# Designing a minibinder for a Lysobacter immunity protein

The target is an immunity protein 35 domain-containing protein from Lysobacter, or possibly one domain of it. Its site combines a loop with exposed backbone, several aromatic side chains and a second loop bearing a histidine.

Target sequence: MAAIDFEAARHLAQTRIASHAHLGQDEFVLVPEHTRETARGWVFFYNSREFVETGNASAMLAGNGPILVERDGTVIDLPTHCDWEEAIRTP

Starting binder, with three helices and 67 residues: SNDRLTEGEFKLALFEELPNISLASLERDPGRITRTLKEKLPGVSEERIRELLREVVREARERYRAQ

Modelled complex:
């Protein structure tokens, strides 16, 4: 399988975070300035649209572990209980 | 007894039950959240669960201010 590019990875991450929000809930959006590229792929961070757009701390999500998209297109929800750098070393 | 429960272990249990929950929701009804977590963590006291929940909220708000 050929390696995917960044735009494909971003699209996969957007799809994954959309699946975390249910109908009638606030939309979740990527925070693109926090995206990190690693040898394994890209780590995407996200939060609620309200928090990102307004800065309202009460709208900030908890339990929104980042999304790793590996270069083969595999999408992994990273855990929230440890640093993302540690999580990607353990696959 | 799970009085040694780490914050990391607590966060895992909390967010398995309530993923992607807003801080407002965590603060609005801590009694309901504690009751739900008691079912998941039966060996952990209600007092310990409430303490850990407050710490999770405090850390998340500090992270926001540190940005």
């Amino acid at each position: 399988m050929a390696a995917i590019d960044f735009e494909a990875a971003r699209h996969l991450a957007q799809t994954r975070i959309a699946s975390h929000a249910h109908l009638g809930q606030d939309e979740f959006v990527l925070v693109p300035e926090h995206t990190r590229e690693t040898a394994r792929g890209w780590v995407f961070f996200y939060n609620s649209r309200e928090f990102v757009e307004t800065g309202n701390a009460s709208a900030m999500l908890a339990g929104n572990g980042p999304i790793l998209v590996e270069r083969d297109g595999t999408v992994i929800d990273l855990p929230t209980h440890c640093d993302w750098e540690e999580a990607i070393r353990t696959p | 007894s799970n009085d040694r429960l780490t914050e990391g272990e607590f966060k895992l249990a909390l967010f398995e039950e309530l993923p992607n929950i807003s801080l407002a929701s965590l603060e609005r009804d801590p009694g309901r959240i504690t009751r739900t977590l008691k079912e998941k963590l039966p060996g952990v006291s209600e007092e310990r669960i409430r303490e850990l929940l407050r710490e999770v909220v405090r850390e998340a708000r500090e992270r926001y201010r540190a940005q």

Every structure and effect on binding here is computed, presumably a reasonable guess, and none is measured. Each candidate edits the reference, the best binder so far, and its edits are kept only if it ranks higher.

## The first two helices

Binder Phe15, in the first helix, rests on target Ala62 and Gly63. What does Phe15Trp do?

The candidate is predicted to bind worse. It has no reliable pose, so we can only infer that the larger ring suits this surface less well.

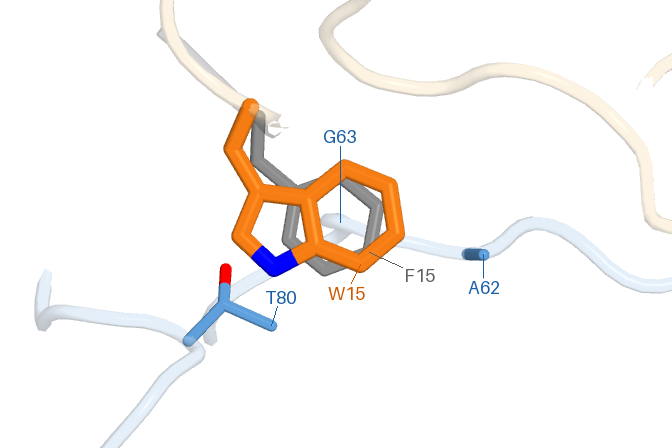
Phe15Trp near target Ala62, Gly63 and Thr80, with the old side chain gray, the new one orange and target residues blue. The close-ups each come from a single predicted structure, whose polar contacts are dashed; a bond that most other predictions lack is treated as absent in the text.

In the second helix, binder Ala24 touches target Ser58, and their backbones share a hydrogen bond. How does Ala24Gly fare?

Computed binding goes down. Glycine keeps the bond but loses the packing, and the backbone bond from binder Asn20 to target Ala62 disappears. These losses may explain the drop in this setting.

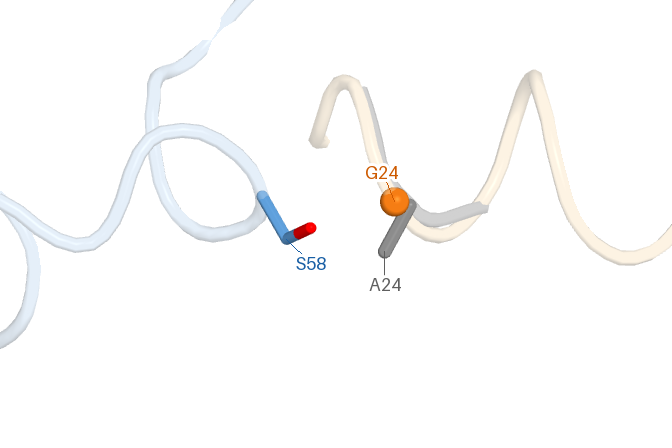
Ala24Gly beside target Ser58.

Binder Gly8 only grazes target His81. What follows from Gly8Glu?

This candidate ranks lower. Its placement is uncertain, leaving no contacts to explain why.

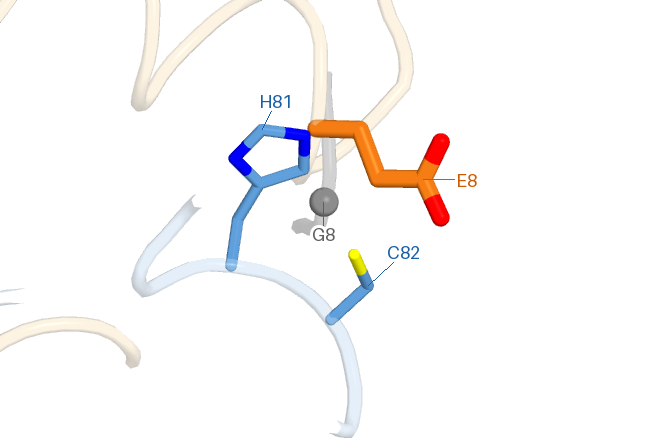
Gly8Glu near target His81 and Cys82.

What if Gly8Glu and Phe15Trp come together, changing the residues facing target His81, Ala62 and Gly63?

The pair makes a far poorer predicted binder, with no dependable pose. The two separate penalties plausibly add up.

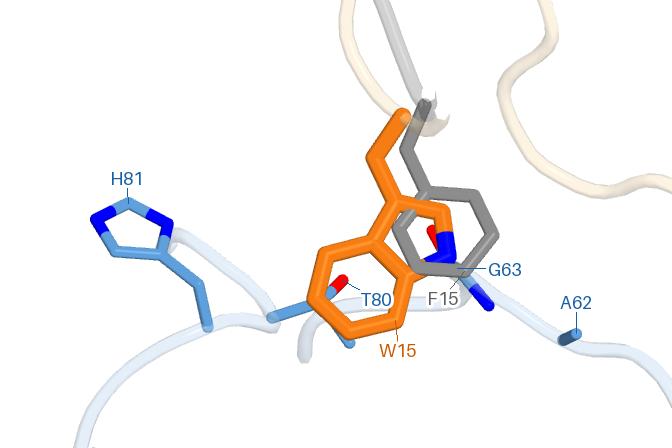
Phe15Trp near target Ala62, Gly63, Thr80 and His81.

Binder Pro30, in the second helix, makes no lasting contact with the target. Does Pro30Ala matter?

It is predicted to bind better and becomes the reference. Ala30 makes no lasting contact either, but binder Leu12 now meets target His81, and binder Arg61 hydrogen-bonds to target Ser58. Alanine generally suits helices better than proline, so it may adjust how the binder sits.

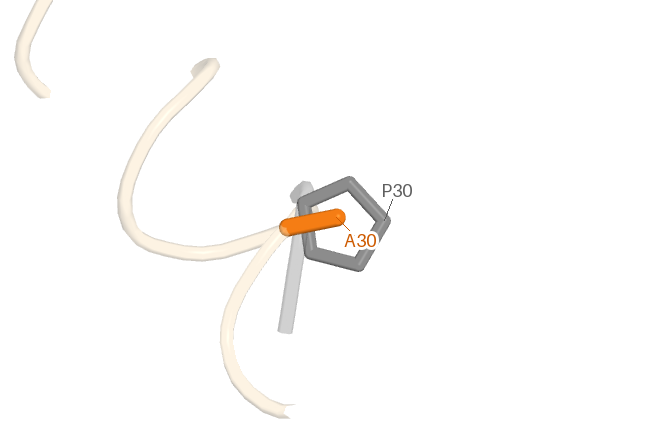
Pro30Ala, with no target residue close enough to draw.

## Along the target loop around Ala62

With Ala30 in place, how does Phe15Trp fare at the contact with target Ala62 and Gly63?

Computed binding falls. Tryptophan keeps both contacts and reaches target Thr80, while binder Leu12 loses target His81. The extra bulk may shift the helix.

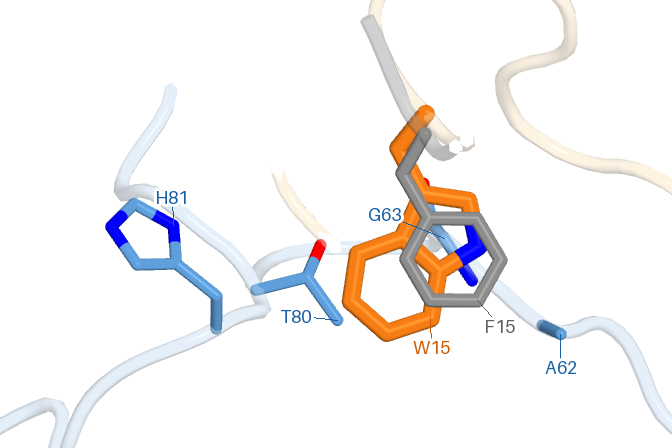
Phe15Trp beside target Ala62, Gly63, Thr80 and His81.

Binder Leu23 lies against target Met60 and bonds to its backbone. What happens when Leu23Gln joins Phe15Ala, opposite target Ala62 and Gly63?

The candidate ranks far lower and cannot be placed reliably. Removing a ring and making leucine's position polar probably weakens two hydrophobic contacts, though neither edit is isolated.

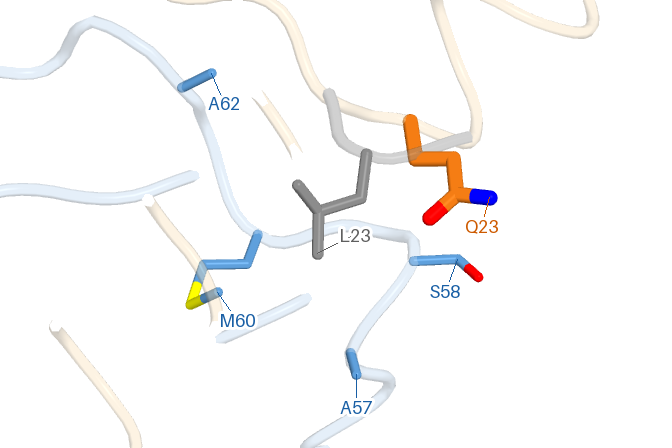
Leu23Gln near target Ala57, Ser58, Met60 and Ala62.

Binder Leu12 touches target His81, and binder Ala24 touches target Ser58. What comes of Leu12Ala with Ala24Gly?

Computed binding goes up, and both edits enter the reference. Ala12 still meets the histidine, Gly24 keeps its backbone bond, and binder Ser22 gains contact with target Ala59. Smaller side chains may permit a closer fit. Ala24Gly alone ranks lower in the starting binder, but the background differs, so the credit cannot be assigned.

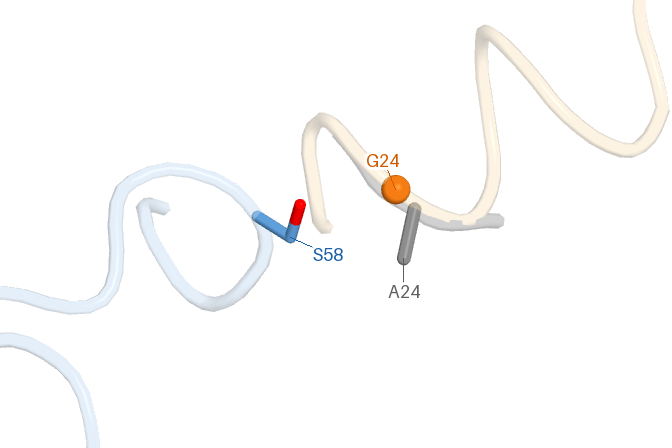
Ala24Gly next to target Ser58.

On this reference, what do Gly8Glu, at the edge of target His81, and Phe15Trp, over target Ala62 and Gly63, do together?

They are predicted to destabilize the complex. Glu8 only brushes the histidine, and Trp15 adds target Thr80. These contacts do not explain the decline.

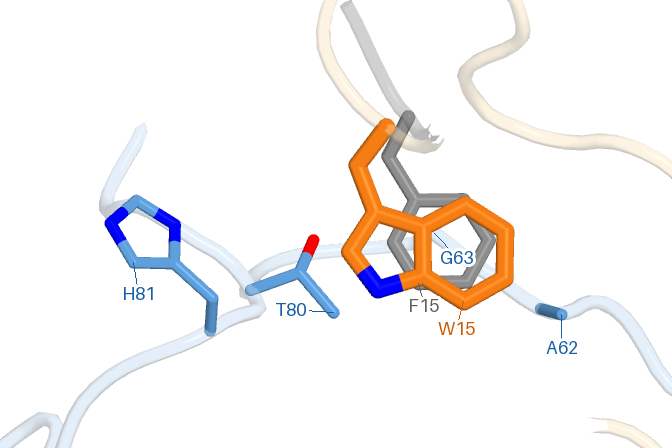
Phe15Trp with target Ala62, Gly63, Thr80 and His81.

And Phe15Trp alone, against the same target Ala62 and Gly63?

It too ranks lower, despite keeping both contacts and adding target Thr80. Tryptophan trails phenylalanine in three backgrounds, suggesting that fit matters more here than reach.

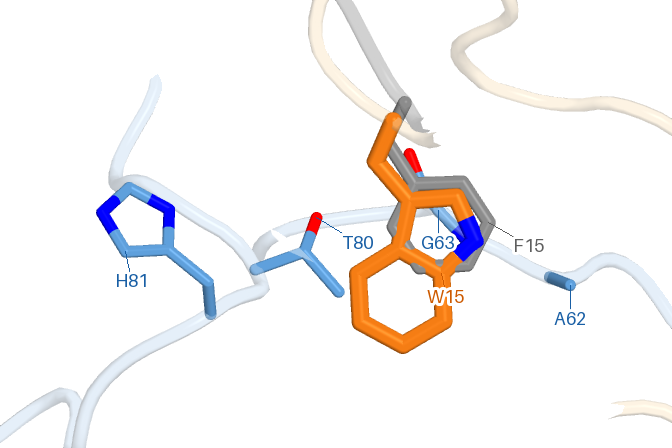
Phe15Trp facing target Ala62, Gly63, Thr80 and His81.

Binder Pro19, in a loop, skims target Ala62 and Gly63, while binder Gly24 bonds to the backbone of target Ser58. What about Pro19Tyr with Gly24Leu?

The result is predicted to bind far worse, and no trustworthy pose emerges. Losing proline may loosen the loop, or the bulkier side chains may crowd the target.

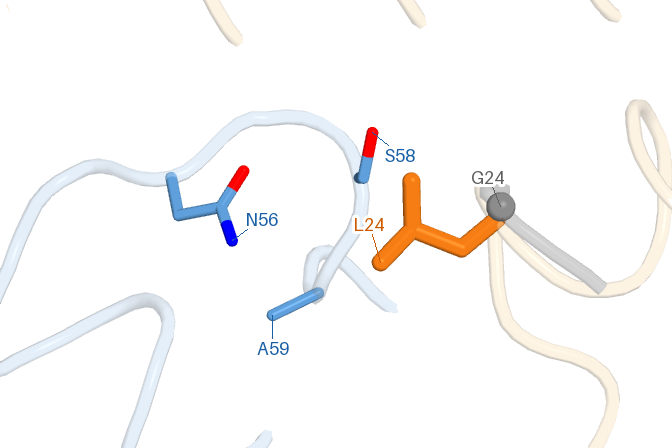
Gly24Leu, laid onto the reference's pose, near target Asn56, Ser58 and Ala59.

How does the binder respond to Phe15Glu and Leu23Pro, at its contacts with target Ala62, Gly63 and Met60?

Computed binding drops sharply, and the pose is unresolved. Proline lacks the amide hydrogen that backbone pairing can require, and glutamate brings charge to a largely nonpolar patch. Either could be responsible.

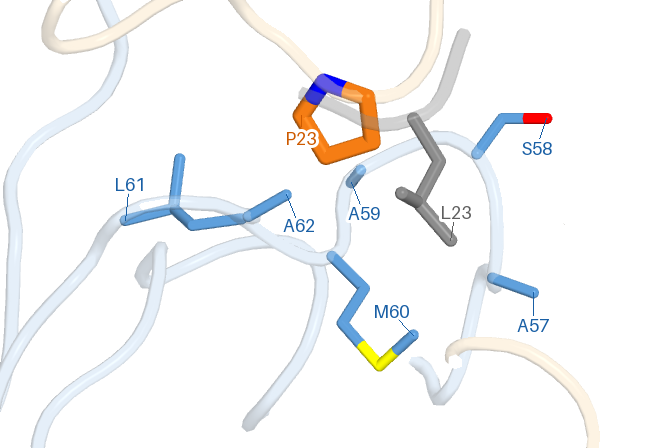
Leu23Pro, laid onto the reference's pose, beside target Ala57 through Ala62.

## Around target His81

Binder Ala12 sits against target His81, and binder Phe15 covers target Ala62 and Gly63. What do Ala12Lys and Phe15Glu produce?

This is a much poorer predicted binder. Lys12 retains the histidine contact, but Glu15 trades the ring's packing for a hydrogen bond to target Thr80. Binder Asn20 also loses its backbone bond to target Gly63. The new polar contact probably cannot replace the lost packing, though lysine may contribute.

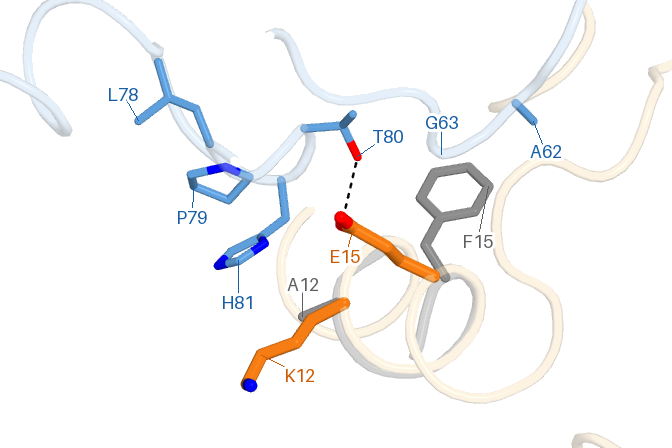
Phe15Glu and Ala12Lys near target Ala62, Gly63, Thr80 and His81.

Binder Ile21 pairs its backbone with target Ala62. What if Ile21Ala accompanies Ala12Lys at the target His81 contact?

The candidate ranks lower. Ala21 preserves the pairing, but Lys12 has no steady partner, and binder Asn20 again loses its bond to target Gly63. Both lysine candidates share that loss, which hints that lysine disturbs the fit.

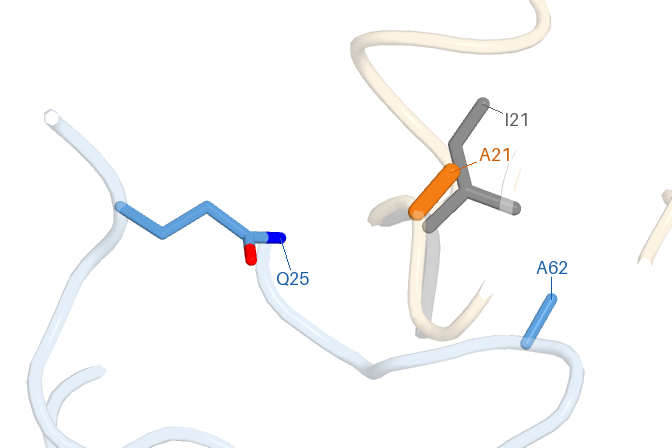
Ile21Ala near target Gln25 and Ala62.

Binder Lys11 leans on target His81. What is the effect of Lys11Ala with Phe15Leu, which replaces the ring over target Ala62 and Gly63?

Computed binding goes down. Ala11 scarcely reaches the histidine, and Leu15 touches target Gly63 and Thr80 but leaves Ala62. Reduced packing at either position may be the cause. Farther away, binder Arg61 gains target Met60, and binder Tyr64 and Gln67 gain target His34, while Tyr64 lets go of target Gly55 and Ala57.

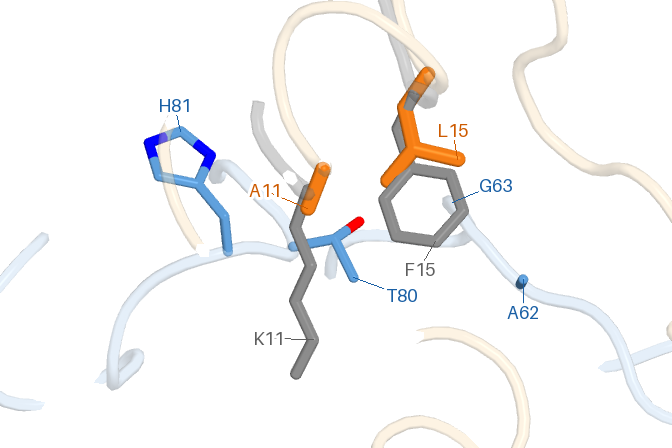
Phe15Leu and Lys11Ala near target Ala62, Gly63, Thr80 and His81.

Binder Glu7 has no steady target partner, and neighbouring Gly8 only grazes target His81. How do Glu7Leu and Gly8Glu fare?

Together they are predicted to stabilize the complex, and both are kept. Glu8 packs against target His81 and Cys82, while Leu7 makes no lasting target contact. Binder Arg61, Tyr64 and Gln67 rearrange as in the previous candidate, so that shift alone does not ensure a gain. Removing the adjacent negative charge may help Glu8 settle, but neither edit is tested alone on this reference.

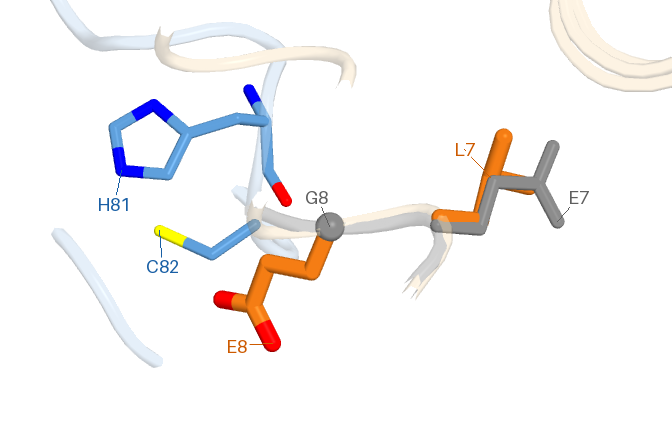
Gly8Glu and Glu7Leu near target His81 and Cys82.

## The whole interface

This last candidate is the best overall, carrying Glu7Leu, Gly8Glu, Leu12Ala, Ala24Gly and Pro30Ala. It is predicted to bind far better than the start, with a confidently modelled interface.

Final sequence: SNDRLTLEEFKAALFEELPNISLGSLERDAGRITRTLKEKLPGVSEERIRELLREVVREARERYRAQ

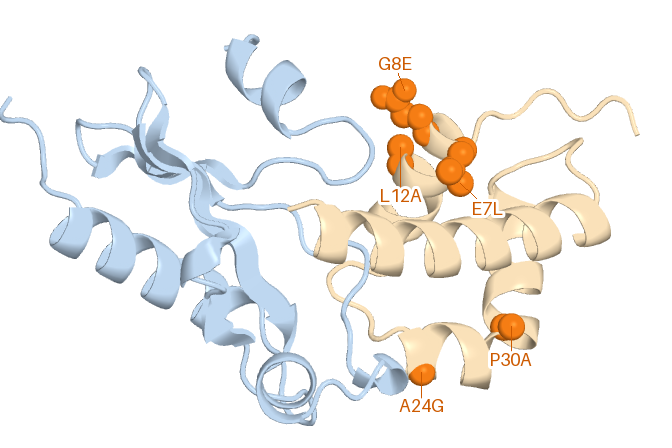
The final complex, with the target pale blue, the binder pale orange and side chains that differ from the start as orange spheres.

The predictions favor a binder whose Asn20, Ile21, Leu23 and Gly24 make backbone hydrogen bonds along target Ser58 to Gly63. Asn20 also meets target Phe28 and Tyr46, and hydrophobic Leu23 covers target Met60. At the binder's end, aromatic Tyr64 lies against target His34, Phe51 and Met60, and polar Gln67 bonds to His34, although neither position is tested by an edit.

In the first helix, they favor phenylalanine at position 15, with Glu8, Lys11 and a small Ala12 around target His81. Glu8 is favored only alongside Leu7, and Gly24 only alongside Ala12. Away from the interface, alanine is preferred to proline at position 30.

The clearest thing to avoid is tryptophan at binder position 15. On the less direct evidence of paired edits, the predictions also disfavor smaller or charged residues there, lysine at 12, alanine at 11 or 21, glutamine or proline at 23, and bulky residues at 19 and 24.